Helices and loops on this anti-sigma factor antagonist from Streptomyces form a site of mixed chemistry, where hydrophobic side chains lie among hydroxyl groups, acids and arginines. A binder must cover the nonpolar surface while finding partners for the polar groups it takes out of water.

Target sequence: MTGNRPDPEGHTELDVRTGRPTPDSRLITVSGELDRGTRDRFDRVARAVLAERPATVLVELSGTGFIDSSGLTSLINAYRTALQTGVRLALVAPSEPVARILALTGIDQVIDSYPTSGAALHA

Starting nanobody (VHH): EVQLLESGGGLVQPGGSLRLSCAASGFISWLMIFSWVRQAPGKGPEWVSGILMTALNAYYADSVKGRFTISRDNSKNTLYLQMNSLRAEDTAVYYCARFRNMVRGKGTFMMYRGQGTLVTVSS

All structures and binding outcomes here come from computation, not measurement. Residues are numbered sequentially along each chain rather than by an antibody scheme. Each trial mutates the baseline, the best design so far.

Initially, the binder's framework residue Trp47 and CDR2 residue Tyr59 hydrogen-bond to the backbone of target Thr105. In CDR3, Phe99 and Phe109 lie against target Leu104, while Arg104 forms salt bridges with target Glu33 and Asp35.

## Trial 1: Acids in CDR1 and CDR3

In this binder, p.Leu31Asp + p.Arg104Asp + p.Gly105Ser is predicted to leave binding essentially unaltered. Binder position 31 keeps its backbone hydrogen bond to target Ser69, but Asp104 gives up the arginine's salt bridges and its contact with target Phe66, and the pose shifts. The contacts do not explain why this costs so little. The baseline stays.

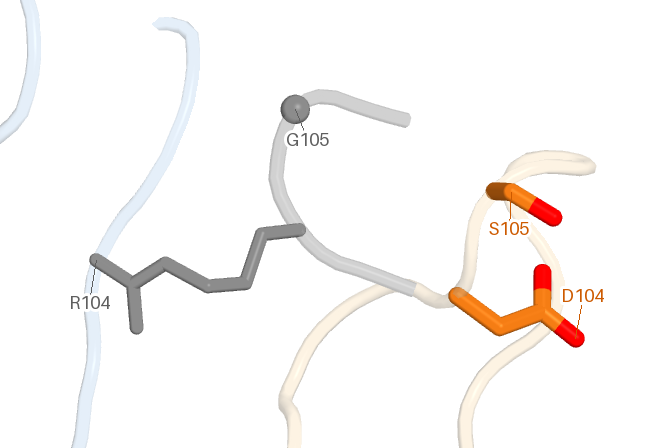
Binder p.Arg104Asp + p.Gly105Ser, with the old binder overlaid on the new pose; old side chains are gray, new ones orange and target residues blue, though none is near enough to appear here. These views use one predicted model apiece and draw its polar contacts as dashes; some don't hold up in repeat predictions, and the text doesn't count them.

## Trial 2: An isomer and a proline

Following p.Ile33Leu + p.Lys106Pro, the binder is expected to bind about as tightly as the baseline. In CDR1, Ile33 rests against target Ser69, Leu72 and Thr105, whereas leucine only grazes target Ile107. Binder position 106 makes no lasting contact either way. Added packing between binder Arg104 and target Glu33 may offset the loss. Neither mutation is kept.

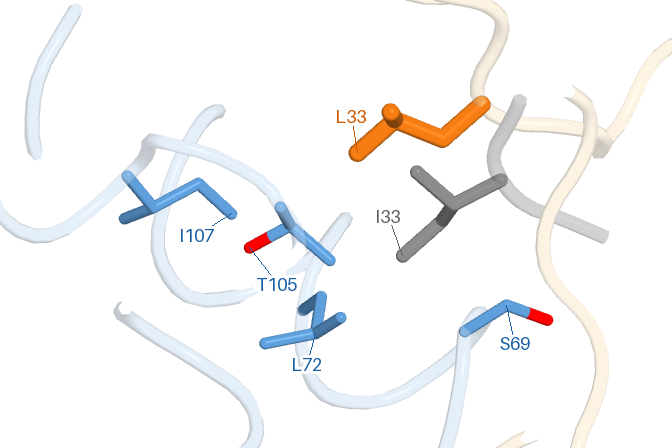
Binder p.Ile33Leu with target Ser69, Leu72, Thr105 and Ile107.

## Trial 3: The phenylalanines of CDR3

After p.Phe99Ile + p.Phe109Tyr, the modelled binder holds the target far more tightly than the baseline does. Binder Ile99 retains contact with target Leu104 and Thr105 and adds Ile101. Binder Tyr109 stays on target Ile101, exchanges Leu104 for Pro97, and hydrogen-bonds to the backbone of Ile67.

Tyrosine plausibly suits this spot because its hydroxyl can satisfy a backbone group while its ring covers nonpolar surface, although the two mutations are not tested separately. Both enter the baseline.

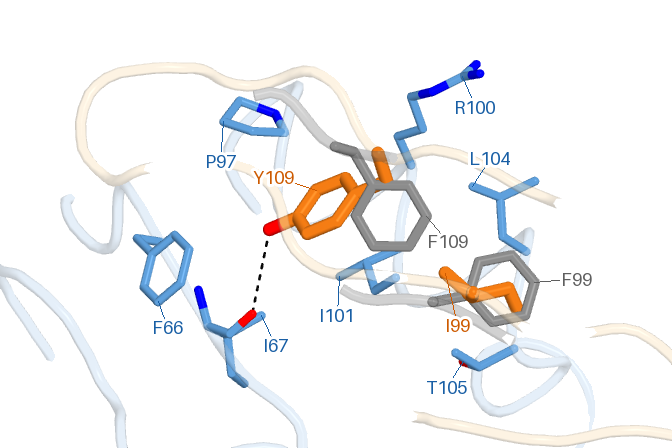
Binder p.Phe99Ile + p.Phe109Tyr with target Ile67, Pro97, Ile101, Leu104 and Thr105.

## Trial 4: Longer side chains

In this binder, p.Ile33Met + p.Met53Trp + p.Gly105Arg reduces predicted binding. Binder Met33 still meets target Ser69 but loses isoleucine's contact with Thr105. Neither Trp53 in CDR2 nor Arg105 in CDR3 finds a steady partner, so the added bulk appears to bring nothing in return. The baseline is unchanged.

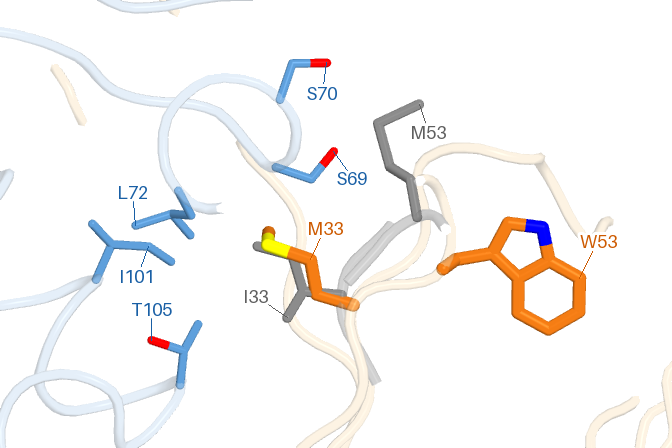
Binder p.Ile33Met + p.Met53Trp with target Ser69, Ser70, Leu72, Ile101 and Thr105.

## Trial 5: Positions 59 and 104

Following p.Tyr59Val + p.Arg104Asn, the binder is predicted to bind far less tightly. In the baseline, binder Tyr59 bonds to the backbone of target Thr105 and covers Ile107 and Val110, while binder Arg104 pairs with the target's acids. The variant has no reliable pose and is discarded. Since trial 1 tolerates losing Arg104, suspicion falls on valine, which lacks tyrosine's reach and hydroxyl.

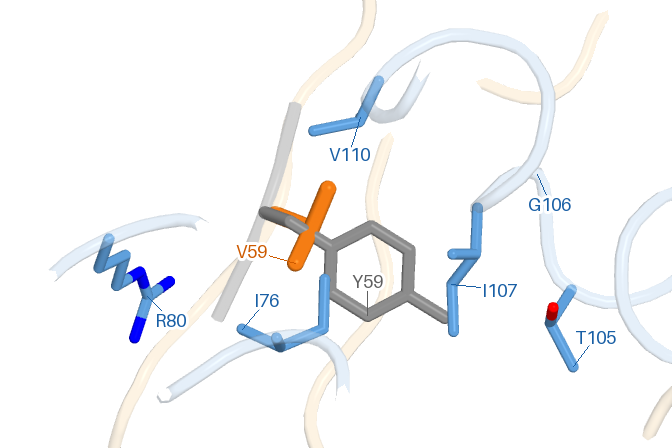
Binder p.Tyr59Val, overlaid on the earlier pose, with target Thr105, Ile107 and Val110.

## Trial 6: Charges for aliphatic residues

After p.Leu31Asp + p.Val103Arg, the binder is computed to hold on more tightly than the baseline does. In CDR1, a glancing contact with target Ser69 becomes a backbone hydrogen bond from Asp31. In CDR3, Arg103, like valine, has no steady partner. Elsewhere, binder Thr54 gains a hydrogen bond to target Ser69, and binder Asn57 one to target Arg80. The benefit may therefore come indirectly, from how the loops settle. Both mutations are carried forward.

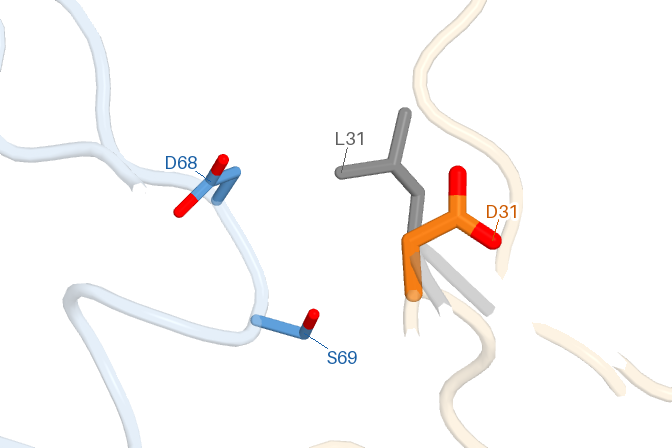
Binder p.Leu31Asp with target Asp68 and Ser69.

## Trial 7: Positions 52, 102 and 107

In this binder, p.Leu52Phe + p.Met102Ser + p.Gly107Asp is predicted to weaken binding. In CDR2, Phe52 adds target Ile76 to leucine's partners, Leu72 and Thr73, and in CDR3 Ser102 brushes target Phe66. However, binder Asp107 loses glycine's backbone hydrogen bond to target Arg100, and binder Thr54 releases target Ser69 and Ser70. These losses may outweigh the added packing. The baseline stands.

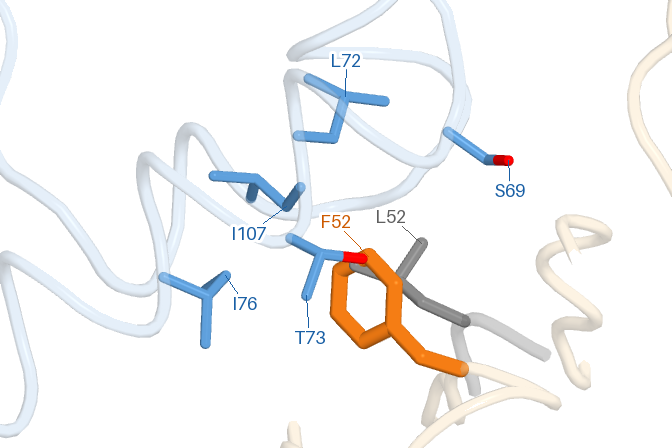
Binder p.Leu52Phe with target Ser69, Leu72, Thr73 and Ile76.

## Trial 8: More polar side chains

Following p.Trp30Tyr + p.Leu52Glu + p.Ile99Asn, expected binding is far weaker. In the baseline, binder Trp30 lies against target Arg36, binder Leu52 against target Leu72 and Thr73, and binder Ile99 against target Leu104 and Thr105. The variant cannot be placed with confidence and is set aside. One likely burden is the cost of stripping water from glutamate and asparagine at largely nonpolar contacts.

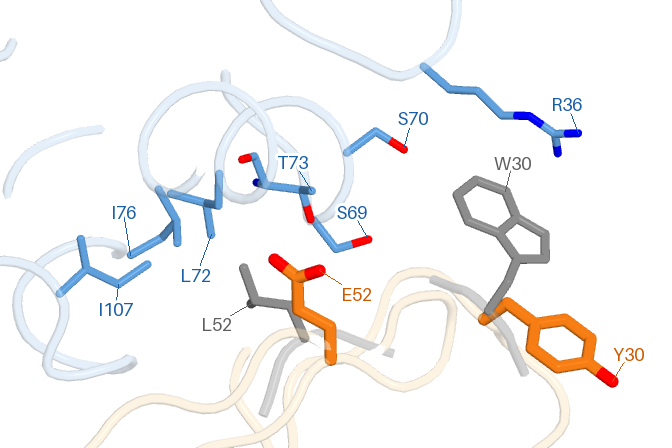
Binder p.Trp30Tyr + p.Leu52Glu, overlaid on the earlier pose, with target Arg36, Leu72 and Thr73.

## Trial 9: Positions 57, 58 and 102

After p.Asn57Leu + p.Ala58Thr + p.Met102Ser, the modelled binder grips the target more tightly than the baseline does. In CDR2, Leu57 trades asparagine's hydrogen bonds to target Asn77 and Arg80 for packing against Ile76 and Arg80. Arginine's long side chain offers nonpolar surface, which may be why leucine fits.

Binder Thr58 preserves a backbone hydrogen bond to target Arg80, and binder Ser102 only skims target Phe66. Binder Asn101 also gains a bond to the backbone of target Ile67, and binder Arg103 a salt bridge with target Glu33. All three mutations join the baseline.

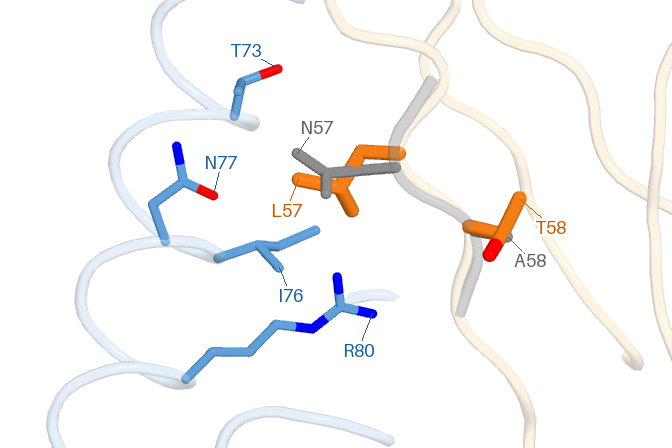
Binder p.Asn57Leu + p.Ala58Thr with target Thr73, Ile76, Asn77 and Arg80.

## Trial 10: Nonpolar replacements in CDR3

In this binder, p.Asn101Phe + p.Met111Leu lowers computed affinity. Binder Phe101 spreads across target Phe66 through Ser69 but cannot reproduce asparagine's hydrogen bond to the Ile67 backbone. Binder Leu111 makes only faint contact with target Leu104. Broader packing apparently fails to repay the lost polar bond, and the baseline is retained.

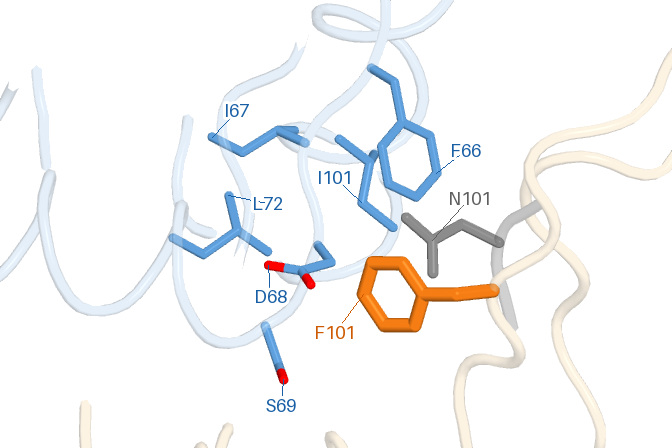
Binder p.Asn101Phe with target Phe66, Ile67, Asp68 and Ser69.

## Trial 11: A pair of phenyl rings

Following p.Leu52Phe + p.Asn101Phe, the binder is expected to bind less tightly. Binder Phe52 leaves target Thr73 and reaches Ser69, Ile76 and Ile107, while binder Phe101 again exchanges the hydrogen bond to target Ile67 for wider packing. As in trial 7, binder Thr54 loses its bond to target Ser69, suggesting that a ring at position 52 disturbs its neighbours. Neither mutation is adopted.

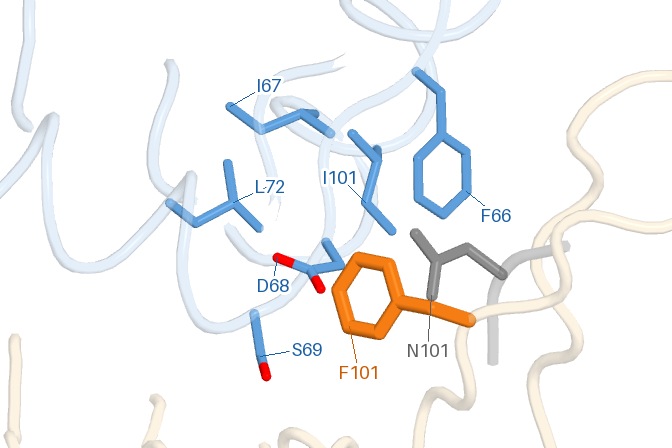
Binder p.Asn101Phe with target Ile67, Asp68, Ser69, Leu72 and Ile101.

## Trial 12: Positions 30 and 103

After p.Trp30Glu + p.Arg103Asn, the binder is predicted to hold on more loosely than the baseline does. Binder Glu30 loses tryptophan's packing against target Arg36 and forms no salt bridge in its place. Binder Arg103, by now paired with target Glu33 and Asp35 and resting on Phe66, gives way to a shorter, neutral residue with no stable contact. Either loss could be responsible. The baseline remains.

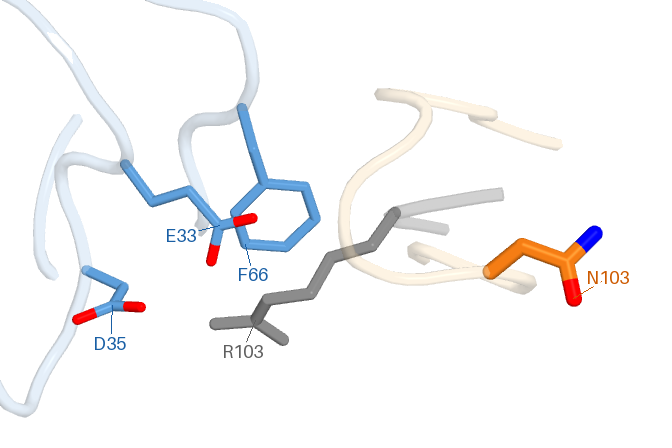
Binder p.Arg103Asn with target Glu33, Asp35 and Phe66.

## Trial 13: An isoleucine and two methionines

In this binder, p.Ile33Leu + p.Met110Gly + p.Met111Leu sharply reduces predicted binding. Binder Leu33 exchanges target Thr105 for Leu72 and Ile101, and binder Leu111 gains target Leu104, while the bond from binder Thr54 to target Ser69 disappears. These shifts hardly explain so large a drop. Binder position 110 has no steady contact before or after, but glycine there may make CDR3 too flexible. The mutations are dropped.

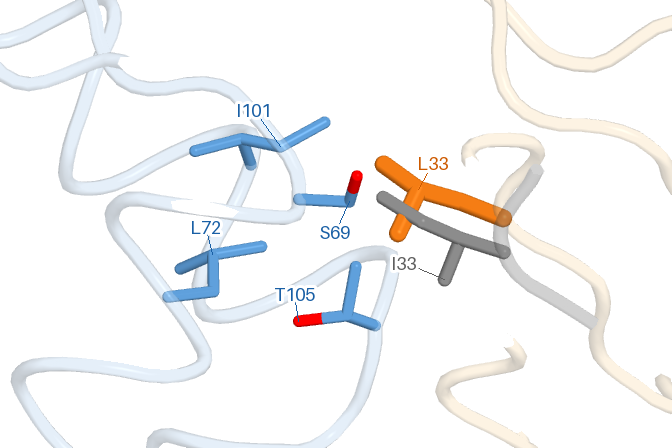
Binder p.Ile33Leu with target Ser69, Leu72, Ile101 and Thr105.

## Trial 14: Polar replacements in CDR2

Following p.Thr54Asp + p.Leu57Thr, the modelled binder binds less tightly. Binder Asp54 forfeits threonine's hydrogen bond to target Ser69 and contact with Ser70, scarcely reaching Thr73. Binder Thr57 meets target Thr73 and Ile76 but no longer Arg80. A new backbone bond from binder Met53 to target Ser69 seems insufficient compensation, and the baseline stays.

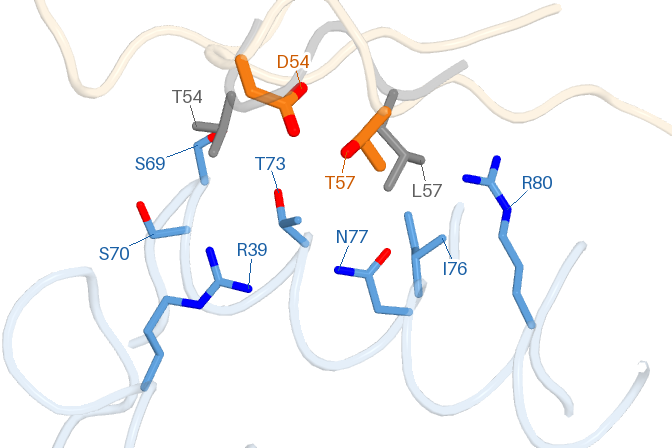
Binder p.Thr54Asp + p.Leu57Thr with target Ser69, Ser70, Thr73, Ile76 and Arg80.

## Trial 15: Positions 52, 56 and 110

After p.Leu52Phe + p.Leu56Ser + p.Met110Gly, the binder's computed hold is far looser than the baseline's. Binder Phe52 swaps target Thr73 for Ile76 and Ile107, and binder Thr54 again loses its bond to target Ser69. Binder positions 56 and 110 lack steady contacts in either form. Gly110 is shared with the large loss in trial 13, which suggests, without proving, a structural role for the methionine. The variant is not kept.

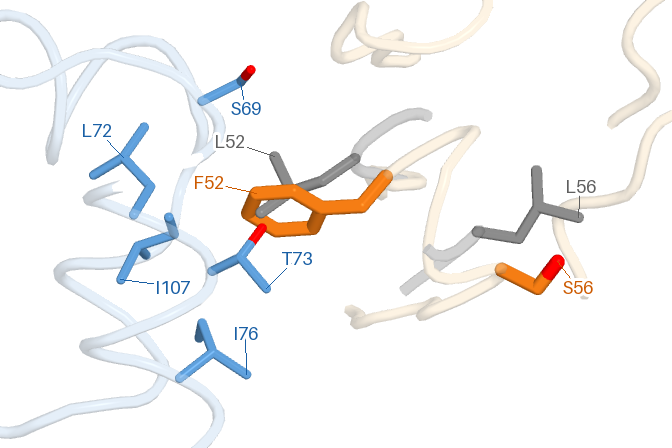
Binder p.Leu52Phe + p.Leu56Ser with target Leu72, Thr73, Ile76 and Ile107.

## The resulting interface

The best design overall comes from trial 9 and is predicted to bind far more tightly than the starting nanobody, with a confidently modelled interface. It carries p.Leu31Asp + p.Asn57Leu + p.Ala58Thr + p.Phe99Ile + p.Met102Ser + p.Val103Arg + p.Phe109Tyr.

Final sequence: EVQLLESGGGLVQPGGSLRLSCAASGFISWDMIFSWVRQAPGKGPEWVSGILMTALLTYYADSVKGRFTISRDNSKNTLYLQMNSLRAEDTAVYYCARIRNSRRGKGTYMMYRGQGTLVTVSS

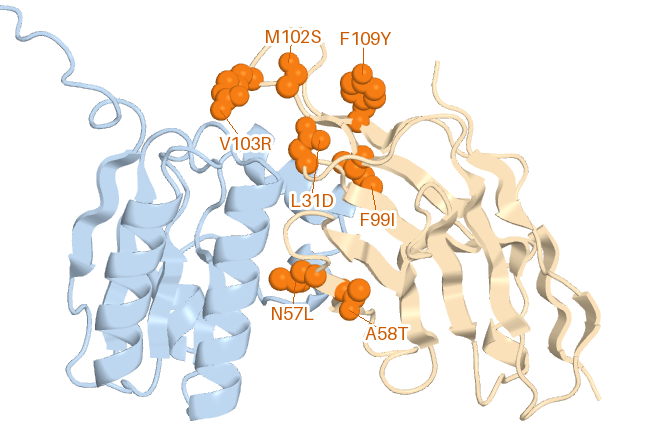
The final complex, with the target pale blue, the binder pale orange and side chains that differ from the start as orange spheres.

The predictions favor a binder that combines nonpolar packing with hydrogen bonds to the target's backbone. Binder Trp47 and Tyr59 supply aromatic rings with polar groups around target Thr105, and binder Asn101 offers a small amide to target Ile67. Aliphatic side chains at binder positions 33, 52, 57 and 99 suit the helical surface. Ile99 is favored together with Tyr109, although that tyrosine is not among the final design's main contacts.

On the polar side, the preferred arrangement has binder Thr54's hydroxyl and a backbone bond from Asp31 at target Ser69, a backbone bond from binder Thr58 to target Arg80, binder Trp30 against target Arg36, and a long cation, binder Arg103, beside target Glu33 and Asp35.

Because every trial combines mutations, the warnings are inferences. In the binder, the predictions disfavor phenylalanine at 52 or 101, charged or polar replacements at 52 and 99, acids at 30 and 54, a small side chain at 59, and glycine at 110. Extra contact surface is a poor guide when it displaces the hydrogen bonds to target Ile67 and Ser69.